# Tuning a minibinder against an ANTAR domain-containing protein

The target is an ANTAR domain-containing protein from Vibrionaceae, possibly just one domain of it. The binding site combines a short stretch of helix with neighbouring loops.

Target sequence: MSISTLSISKISVISADERTCSQIQKATERMGICCHISDHIDDKPTDLLLIDVQHYFADIAVQKPIRQSMPVVGLLAHGSPTEIERAISMGAMSVVGKPIHQVGLYSAFHMALKLSQQHSALHQELDTLRTRHKLRPIVIEAVIKVMETHKLTEQKAYEVLRQYSMHRNLPVEQICLELSQGNMSYERLRSQG

Starting 63-residue minibinder: GKAERRAELQARYDELLAEQHRLNREYFAENPDPEKWSPEQKARKKAVKQQMREVDRQIDALD

Co-folded model of the target and the binder:
Amino acid sequence: MSISTLSISKISVISADERTCSQIQKATERMGICCHISDHIDDKPTDLLLIDVQHYFADIAVQKPIRQSMPVVGLLAHGSPTEIERAISMGAMSVVGKPIHQVGLYSAFHMALKLSQQHSALHQELDTLRTRHKLRPIVIEAVIKVMETHKLTEQKAYEVLRQYSMHRNLPVEQICLELSQGNMSYERLRSQG
Amino acid sequence: GKAERRAELQARYDELLAEQHRLNREYFAENPDPEKWSPEQKARKKAVKQQMREVDRQIDALD
């Protein structure tokens, strides 16, 4: 099974378990994946983190990759509820148990990658909605100014902005922001109809 | 026999791994950035790692 369909070329393994790390290196080599073993999460570029749940490090070091939606896999010794909770606290999106087998590793990598992509997509949508919410007062001000400039009712003033938004293929919020910044003239909106 | 020696080597390996976990807890509590750990701290972790590799080689020779 080719791992190239998962777009993973290099991973970082955070574990002190030399024997398990050797097994991971052998399995990832068969998948064509470069493996970097470390005592901590560093600045080296990586496509995925594989973190041993028995490995201890400061909570601050763990939180940064989670906030960046890094694919994280938890490495479990026994699969106990305590180990699973620790994997979750480290930001793991999937888990793999000891001993290491190639199929299990591939499955865990695939799951973590897909969940990380979904998480990143959701965060982007949330940021878009937050921006639109923050721009609401600017939209209200733009409507009032269009009402005043063109002697229109509120409903008609909004319709002018909406039609211009459609013409420009830009959100109404962005049109209103450009008007508020002086990048576009309120007087010219009337020329569109 | 062979099984007895393998169990002895596995127990020694587990002790060394537990030592690595203990050192991690201690050193991260002192400084959360491992790159800033002292040369002595880094040397201690490296020494345990080398002992683990030696035990692992002996286990592999039995398997």

On the target, the site comprises helical Glu18 and Arg19, plus loop residues Ala16, Asp17, Asp39, His40, Gln54, His55, Tyr56 and Ala58. The binder meets it with two helices and their connecting loop. Below, target residues are labelled as such, and all others are the binder's.

Each variant is built on and compared with the template, meaning the best design so far. All structures and outcomes are computed, and none has been confirmed by experiment.

## Around target Glu18 and Arg19

Predicted binding under p.Gln10Glu + p.Lys36Leu is improved. Gln10, on the first helix, has no stable partner, whereas Glu10 forms a salt bridge with target Arg19. That arginine loses its bridge to Asp60 but is no longer close to the like-charged Arg6, and Phe28 leaves target Phe57. Loop position 36 makes no lasting contact either way, so the new charge pair is the likelier cause, though it is not tested alone. Both replacements enter the template.

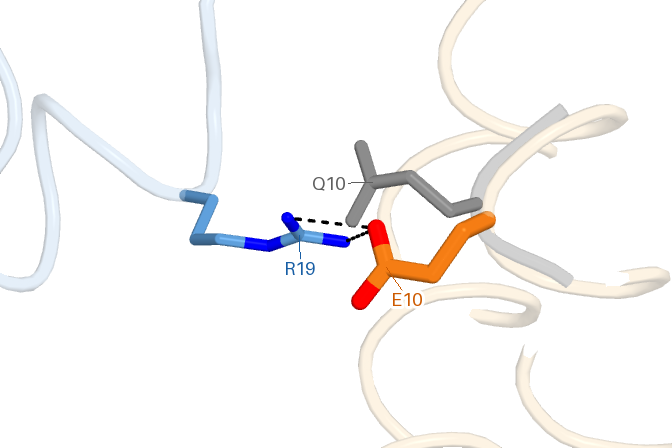
The p.Gln10Glu replacement beside target Arg19, with the old side chain gray, the new one orange and the target blue. Each close-up shows one of several predicted models, with close polar atoms joined by dashes; the description keeps to bonds found in a majority of the models.

Scoring p.Tyr13His + p.Gln20Leu suggests much poorer predicted binding. On the first helix, Tyr13 hydrogen-bonds to target Asp17 and the backbone of target Glu18 and Arg19, while lying against that arginine. The shorter histidine keeps only the bond to target Asp17, probably for lack of reach. Leu20 rests on target Ala16 as glutamine does. The binder also shifts, gaining salt bridges at Lys49 and Asp60 but losing the one at Glu10.

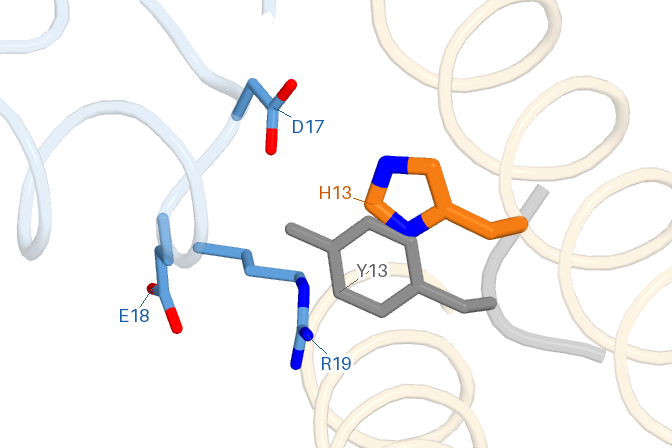
The p.Tyr13His replacement with target Asp17, Glu18 and Arg19.

With p.Lys49Leu + p.Arg53Ala, binding is expected to fall far below the template's. Lys49 and Arg53, on the second helix, both lie against target Glu18, and Arg53 forms a salt bridge with it. The variant cannot be placed reliably, so its contacts are unknown. Removing two positive charges beside an acidic residue is a plausible cause.

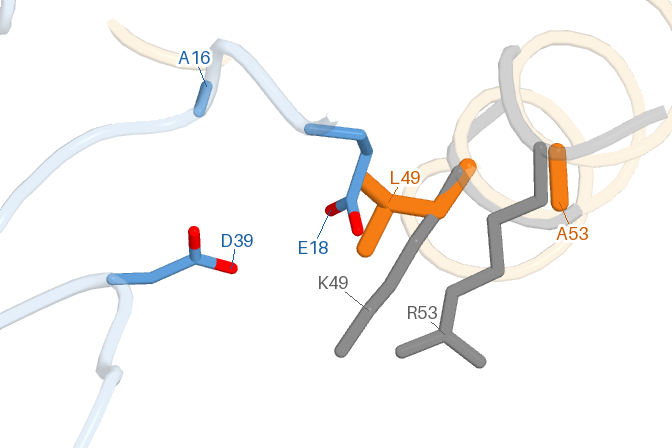
The p.Lys49Leu + p.Arg53Ala variant overlaid on the template's pose, near target Ala16, Glu18 and Asp39.

The computed verdict on p.Glu10Lys + p.Arg53Met is greatly reduced binding, and no trustworthy arrangement of the complex emerges. In the template, Glu10 pairs with target Arg19 and Arg53 with target Glu18. Lysine reverses the first charge and methionine removes the second, presumably spoiling both pairs at once.

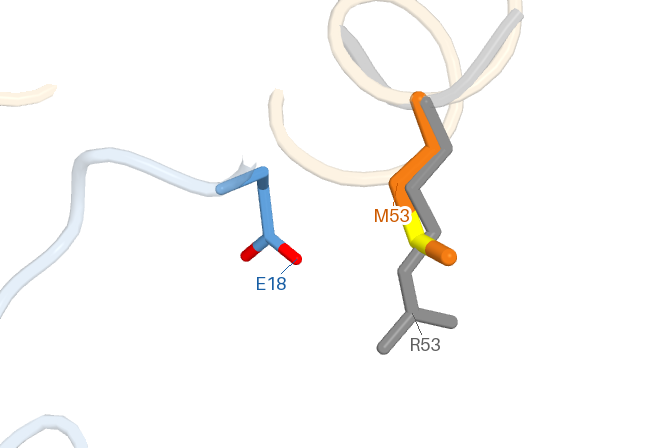
The p.Arg53Met replacement superimposed on the template's pose, beside target Glu18.

If p.Asp56Tyr + p.Ile59Trp is applied, binding is predicted to drop sharply. On the second helix, Asp56 both touches target Arg19 and pairs with its charge, while Tyr56 only leans on target Arg19 and Ser22. Ile59 grazes the arginine, but Trp59 finds no regular partner. Asp14 also takes over the salt bridge from Glu10. Two bulky rings may disturb this polar cluster, so the loss cannot simply be assigned to the missing aspartate charge.

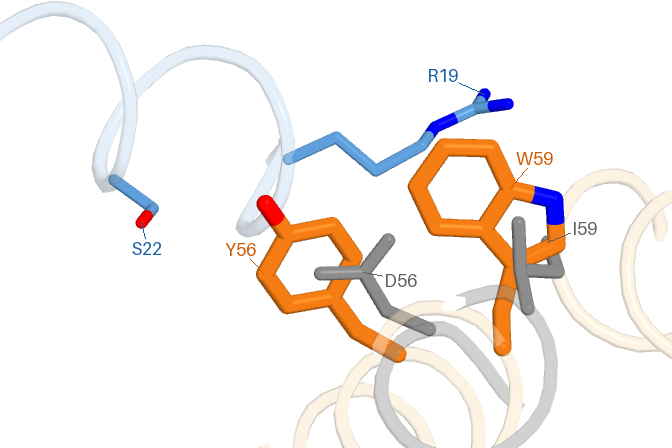
The p.Asp56Tyr + p.Ile59Trp replacements with target Arg19 and Ser22.

## Along the binder's two helices

Modelled binding under p.Asn24Ser + p.Lys49Glu is severely impaired. In the template, Asn24 on the first helix hydrogen-bonds to target His55, and Lys49 lies against target Glu18. The variant has no dependable placement to inspect, but glutamate at 49 could repel the target's glutamate, and serine has less reach than asparagine.

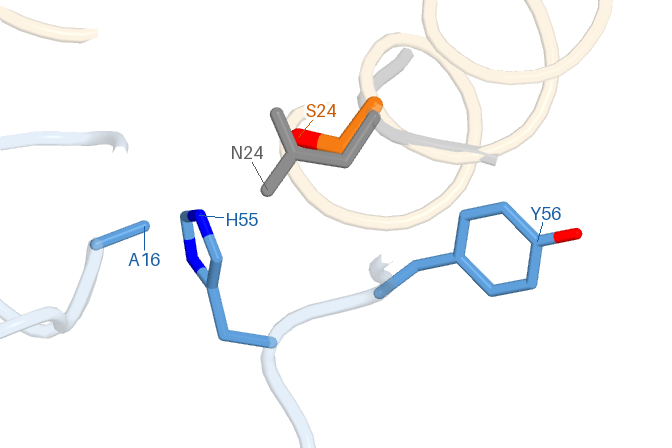
The p.Asn24Ser replacement overlaid on the template's pose, with target Ala16, His55 and Tyr56.

Scoring p.Asp33Asn + p.Met52Gln points to better predicted binding. On the second helix, Gln52 keeps methionine's contact with target Glu18 and adds a hydrogen bond to the backbone of target Ala16. An amide of similar length plausibly suits this polar spot, although loop position 33, without a stable contact either way, may contribute. The gain comes despite Asn24 losing its bond to target His55 and Arg53 fitting less closely against target Glu18. Both replacements are carried forward.

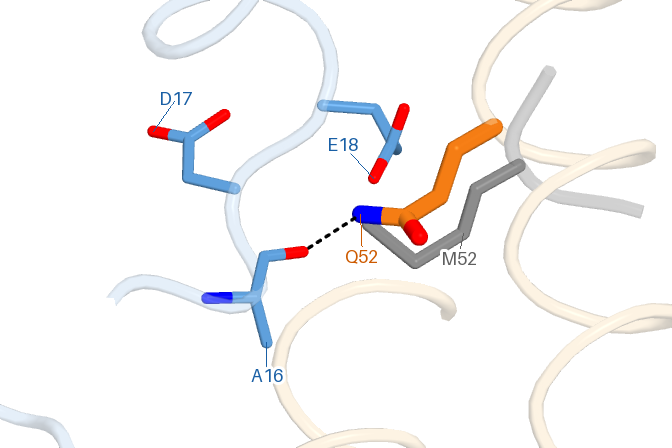
The p.Met52Gln replacement beside target Ala16, Asp17 and Glu18.

Once p.Glu10Gly + p.His21Val is introduced, binding is expected to decrease steeply. Gly10 gives up the salt bridge to target Arg19. Further along the first helix, position 21 trades target Gln54 for target His55 and Phe57. Leu17 and Asn24 gain contacts on that loop, while Arg25 leaves target Tyr56. The lost charge pair may outweigh these additions, and neither glycine nor valine is a good helix former.

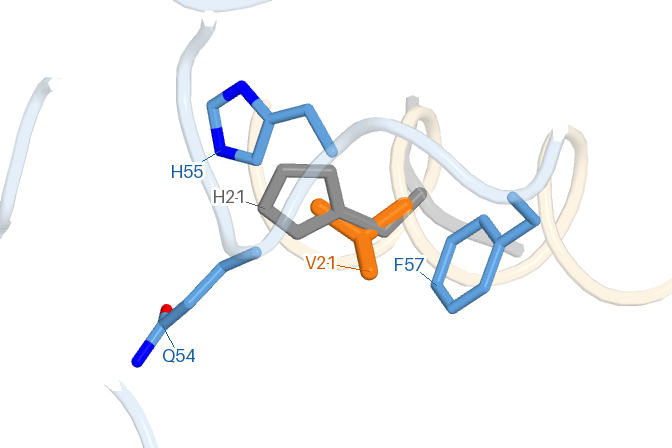
The p.His21Val replacement with target Gln54, His55 and Phe57.

For p.Glu10Arg + p.Leu17Ser, the predicted verdict is much weaker binding. The template's Glu10 pairs with target Arg19, and Leu17, on the same helix, covers target Ala16 and Asp17. No reliable complex is obtained, but setting arginine against arginine while shrinking a packing side chain could explain the result.

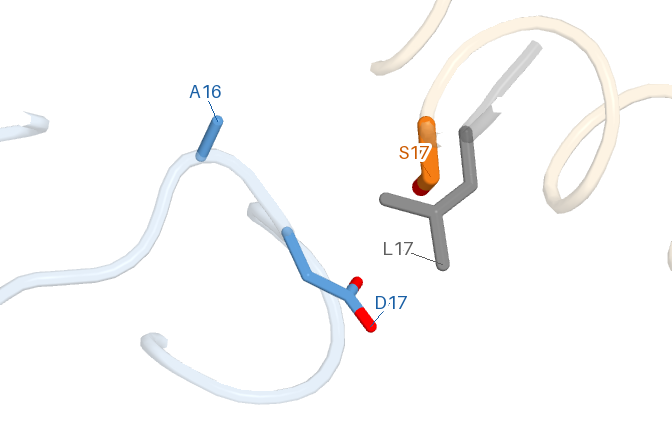
The p.Leu17Ser replacement superimposed on the template's pose, near target Ala16 and Asp17.

If the binder takes p.Pro32Arg + p.Lys49Asn, computed binding goes down a long way. In the loop, Pro32 has no settled contact and Arg32 only brushes target Ile60. Asn49 hydrogen-bonds to target Glu18 instead of lying against it, and Asn24 and Arg53 recover their earlier contacts. These contacts do not explain the drop, though losing a positive charge or a loop-stiffening proline might.

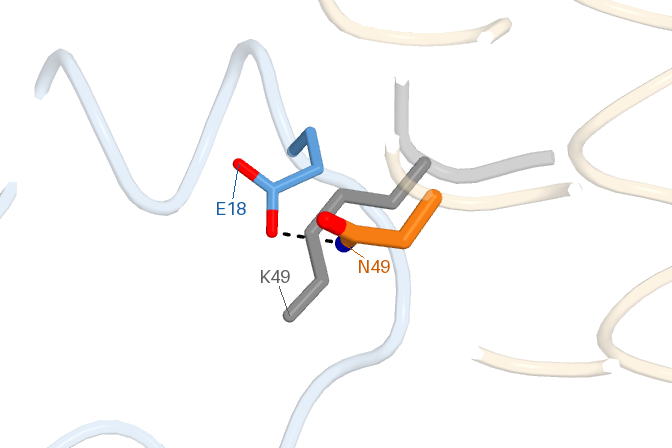
The p.Lys49Asn replacement beside target Glu18.

Binding under p.Gln20Ala + p.Glu30Gln is predicted to improve. Both positions are on the first helix. Gln20 rests on target Ala16, whereas Ala20 hardly reaches it, and Leu17 loses that contact too. Position 30 has no consistent partner in either form. The contacts offer no clear reason for the gain, but alanine favors helices, and one less negative charge may suit an acidic site. Both replacements join the template.

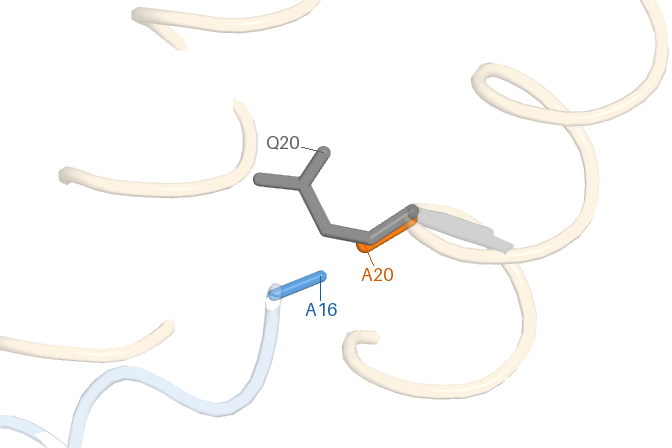
The p.Gln20Ala replacement next to target Ala16.

## The aromatic contacts and their neighbours

Scoring p.Phe28Leu + p.Lys49Arg suggests poorer modelled binding. Phe28, late in the first helix, nestles among target Asp39, His40, Tyr56 and Ala58, and Leu28 holds none of them. Lys49 in this template touches target Glu18 and pairs with target Asp39. Arg49 forms salt bridges with both and hydrogen-bonds to the backbone of target Ser15. The extra polar contacts apparently fail to make up for the missing ring.

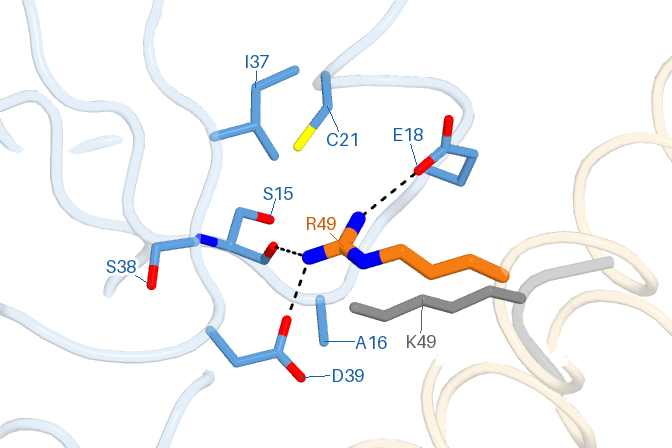
The p.Lys49Arg replacement among target residues including Ser15, Glu18 and Asp39.

With p.Arg25Val + p.Phe28Lys, binding is expected to decrease greatly relative to the template. Arg25, on the first helix, lies against target Tyr56, while Val25 merely skims target Ala58 and Asp59. Lys28 leaves the ring's partners for a salt bridge with target Asp59 and contact with target Ala61. The new charge pair seems a poor exchange for the packing around target Tyr56.

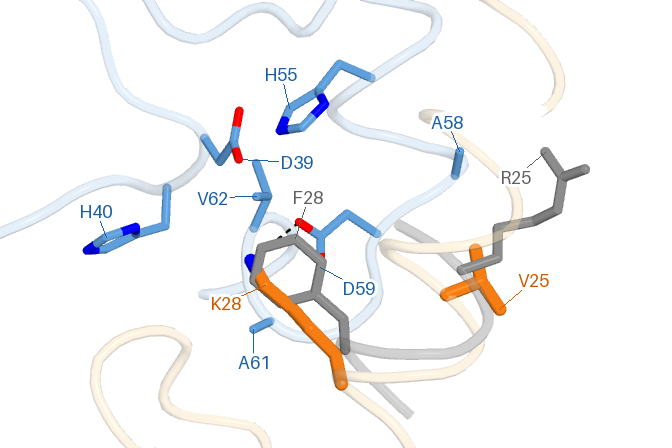
The p.Arg25Val + p.Phe28Lys replacements with target residues including Asp39, His40, Ala58, Asp59 and Ala61.

The modelled verdict on p.Tyr13Phe + p.Asn33Asp is reduced binding. Phe13 still lies against target Arg19, but without the hydroxyl it loses the hydrogen bonds to target Asp17 and the nearby backbone. Returning position 33 to aspartate removes a faint contact with target His40. The hydroxyl is the more obvious loss, although the restored negative charge may also matter.

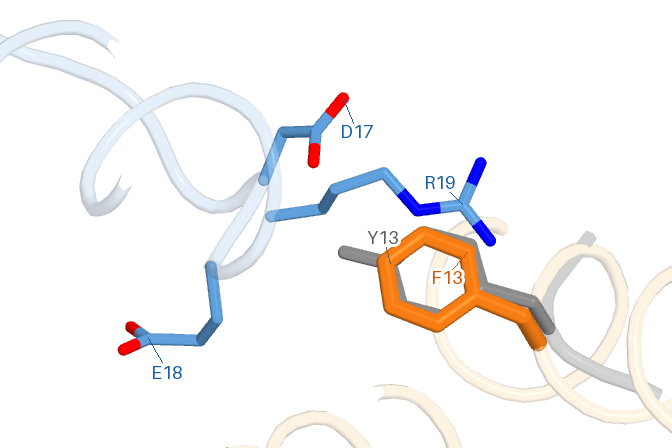
The p.Tyr13Phe replacement beside target Asp17, Glu18 and Arg19.

If p.Ala29Tyr + p.Arg53Leu is applied, predicted binding falls heavily. Leu53 still touches target Glu18 but cannot form arginine's salt bridge, which suggests that packing alone is insufficient there. On the first helix, Ala29 just reaches target Tyr56, whereas Tyr29 makes no lasting contact. Arg25 and Phe28 also lose that target tyrosine, so either replacement could be responsible.

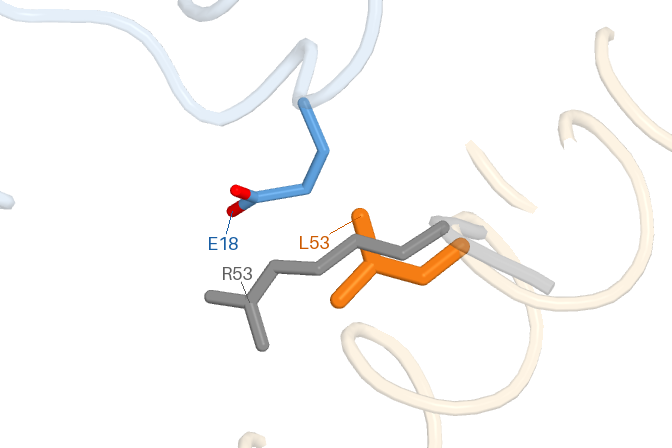
The p.Arg53Leu replacement next to target Glu18.

Computed binding under p.Phe28Tyr + p.Asp56Thr is roughly preserved. Tyr28 keeps the ring against target Tyr56 and Ala58, and exchanges packing on target Asp39 and His40 for a hydrogen bond to that aspartate's backbone. Thr56 stays against target Arg19 without the salt bridge. Either both replacements are tolerated or their effects cancel. The template is unchanged.

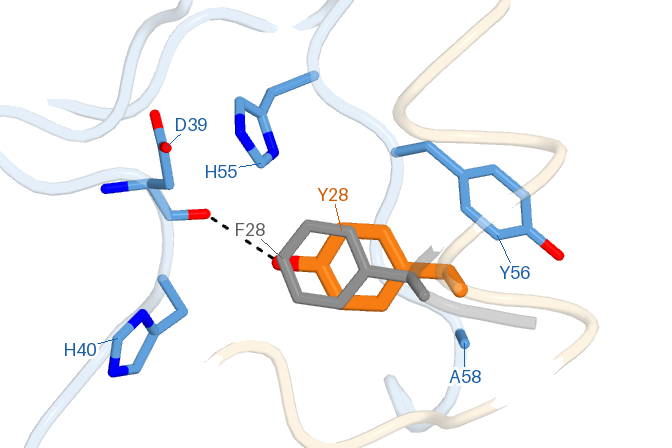
The p.Phe28Tyr replacement with target Asp39, His40, His55, Tyr56 and Ala58.

Scoring p.Tyr13Trp + p.Leu17Arg indicates far poorer predicted binding, and the binder's position becomes uncertain. In the template, Tyr13 hydrogen-bonds to target Asp17 and Leu17 rests against it. Tryptophan probably cannot reproduce the hydroxyl's geometry, and arginine may fit badly even with an acidic partner nearby.

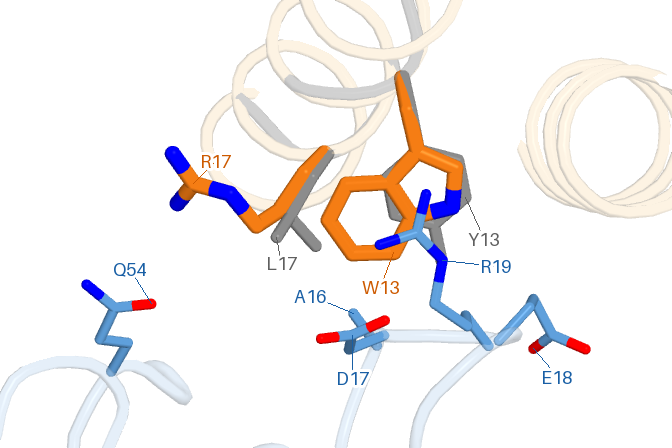
The p.Tyr13Trp + p.Leu17Arg variant overlaid on the template's pose, with target Ala16, Asp17, Glu18, Arg19 and Gln54.

Once p.Leu17Trp + p.Pro34Tyr is introduced, binding is expected to decline sharply. The template sets Leu17 against target Asp17 and the loop's Pro34 against target His40. The variant yields no convincing docked structure, so crowding by the larger rings and a change in loop shape remain only possibilities.

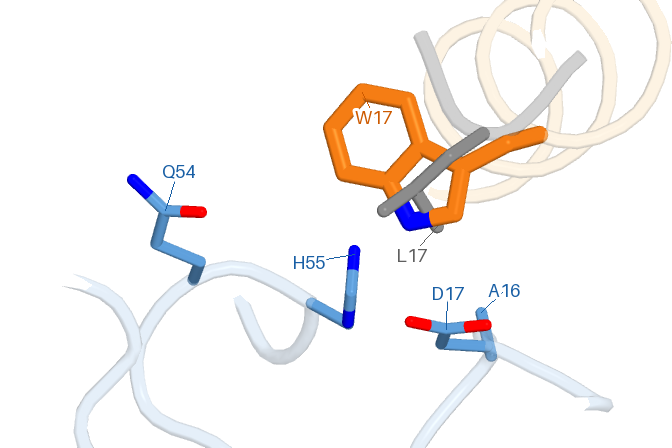
The p.Leu17Trp replacement with target Ala16, Asp17, Gln54 and His55.

## The interface as a whole

The best design carries p.Gln10Glu + p.Gln20Ala + p.Glu30Gln + p.Asp33Asn + p.Lys36Leu + p.Met52Gln. It is predicted to bind far better than the starting design, and its interface is modelled with confidence.

Final sequence: GKAERRAELEARYDELLAEAHRLNREYFAQNPNPELWSPEQKARKKAVKQQQREVDRQIDALD

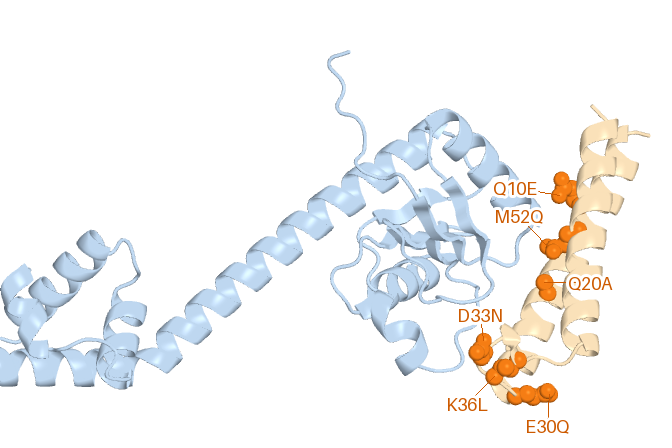
The final complex, with the target pale blue, the binder pale orange and the side chains that differ from the start as orange spheres.

The predictions favor a binder that matches the target's adjacent opposite charges: glutamate at 10 for target Arg19, arginine at 53 for target Glu18, and lysine at 49 between target Glu18 and Asp39. Lys45 also pairs with that aspartate. Asp56 adds a salt bridge to target Arg19, although threonine is tolerated there alongside Tyr28.

They also favor hydrogen bonds to the target's backbone from Tyr13 and Gln52, and an aromatic ring at 28 against target Tyr56 and Ala58. Leu17, His21, Arg25 and Pro34 supply the surrounding packing, while a small alanine suffices at 20. Because every variant changes two positions, these individual preferences are inferences.

On the same evidence, the predictions favor avoiding a lost or reversed charge at 10, 49 or 53, substitutes for tyrosine at 13, and non-aromatic residues at 28. Position 17 appears best left medium-sized and hydrophobic, and 34, 56 and 59 free of bulky aromatic rings.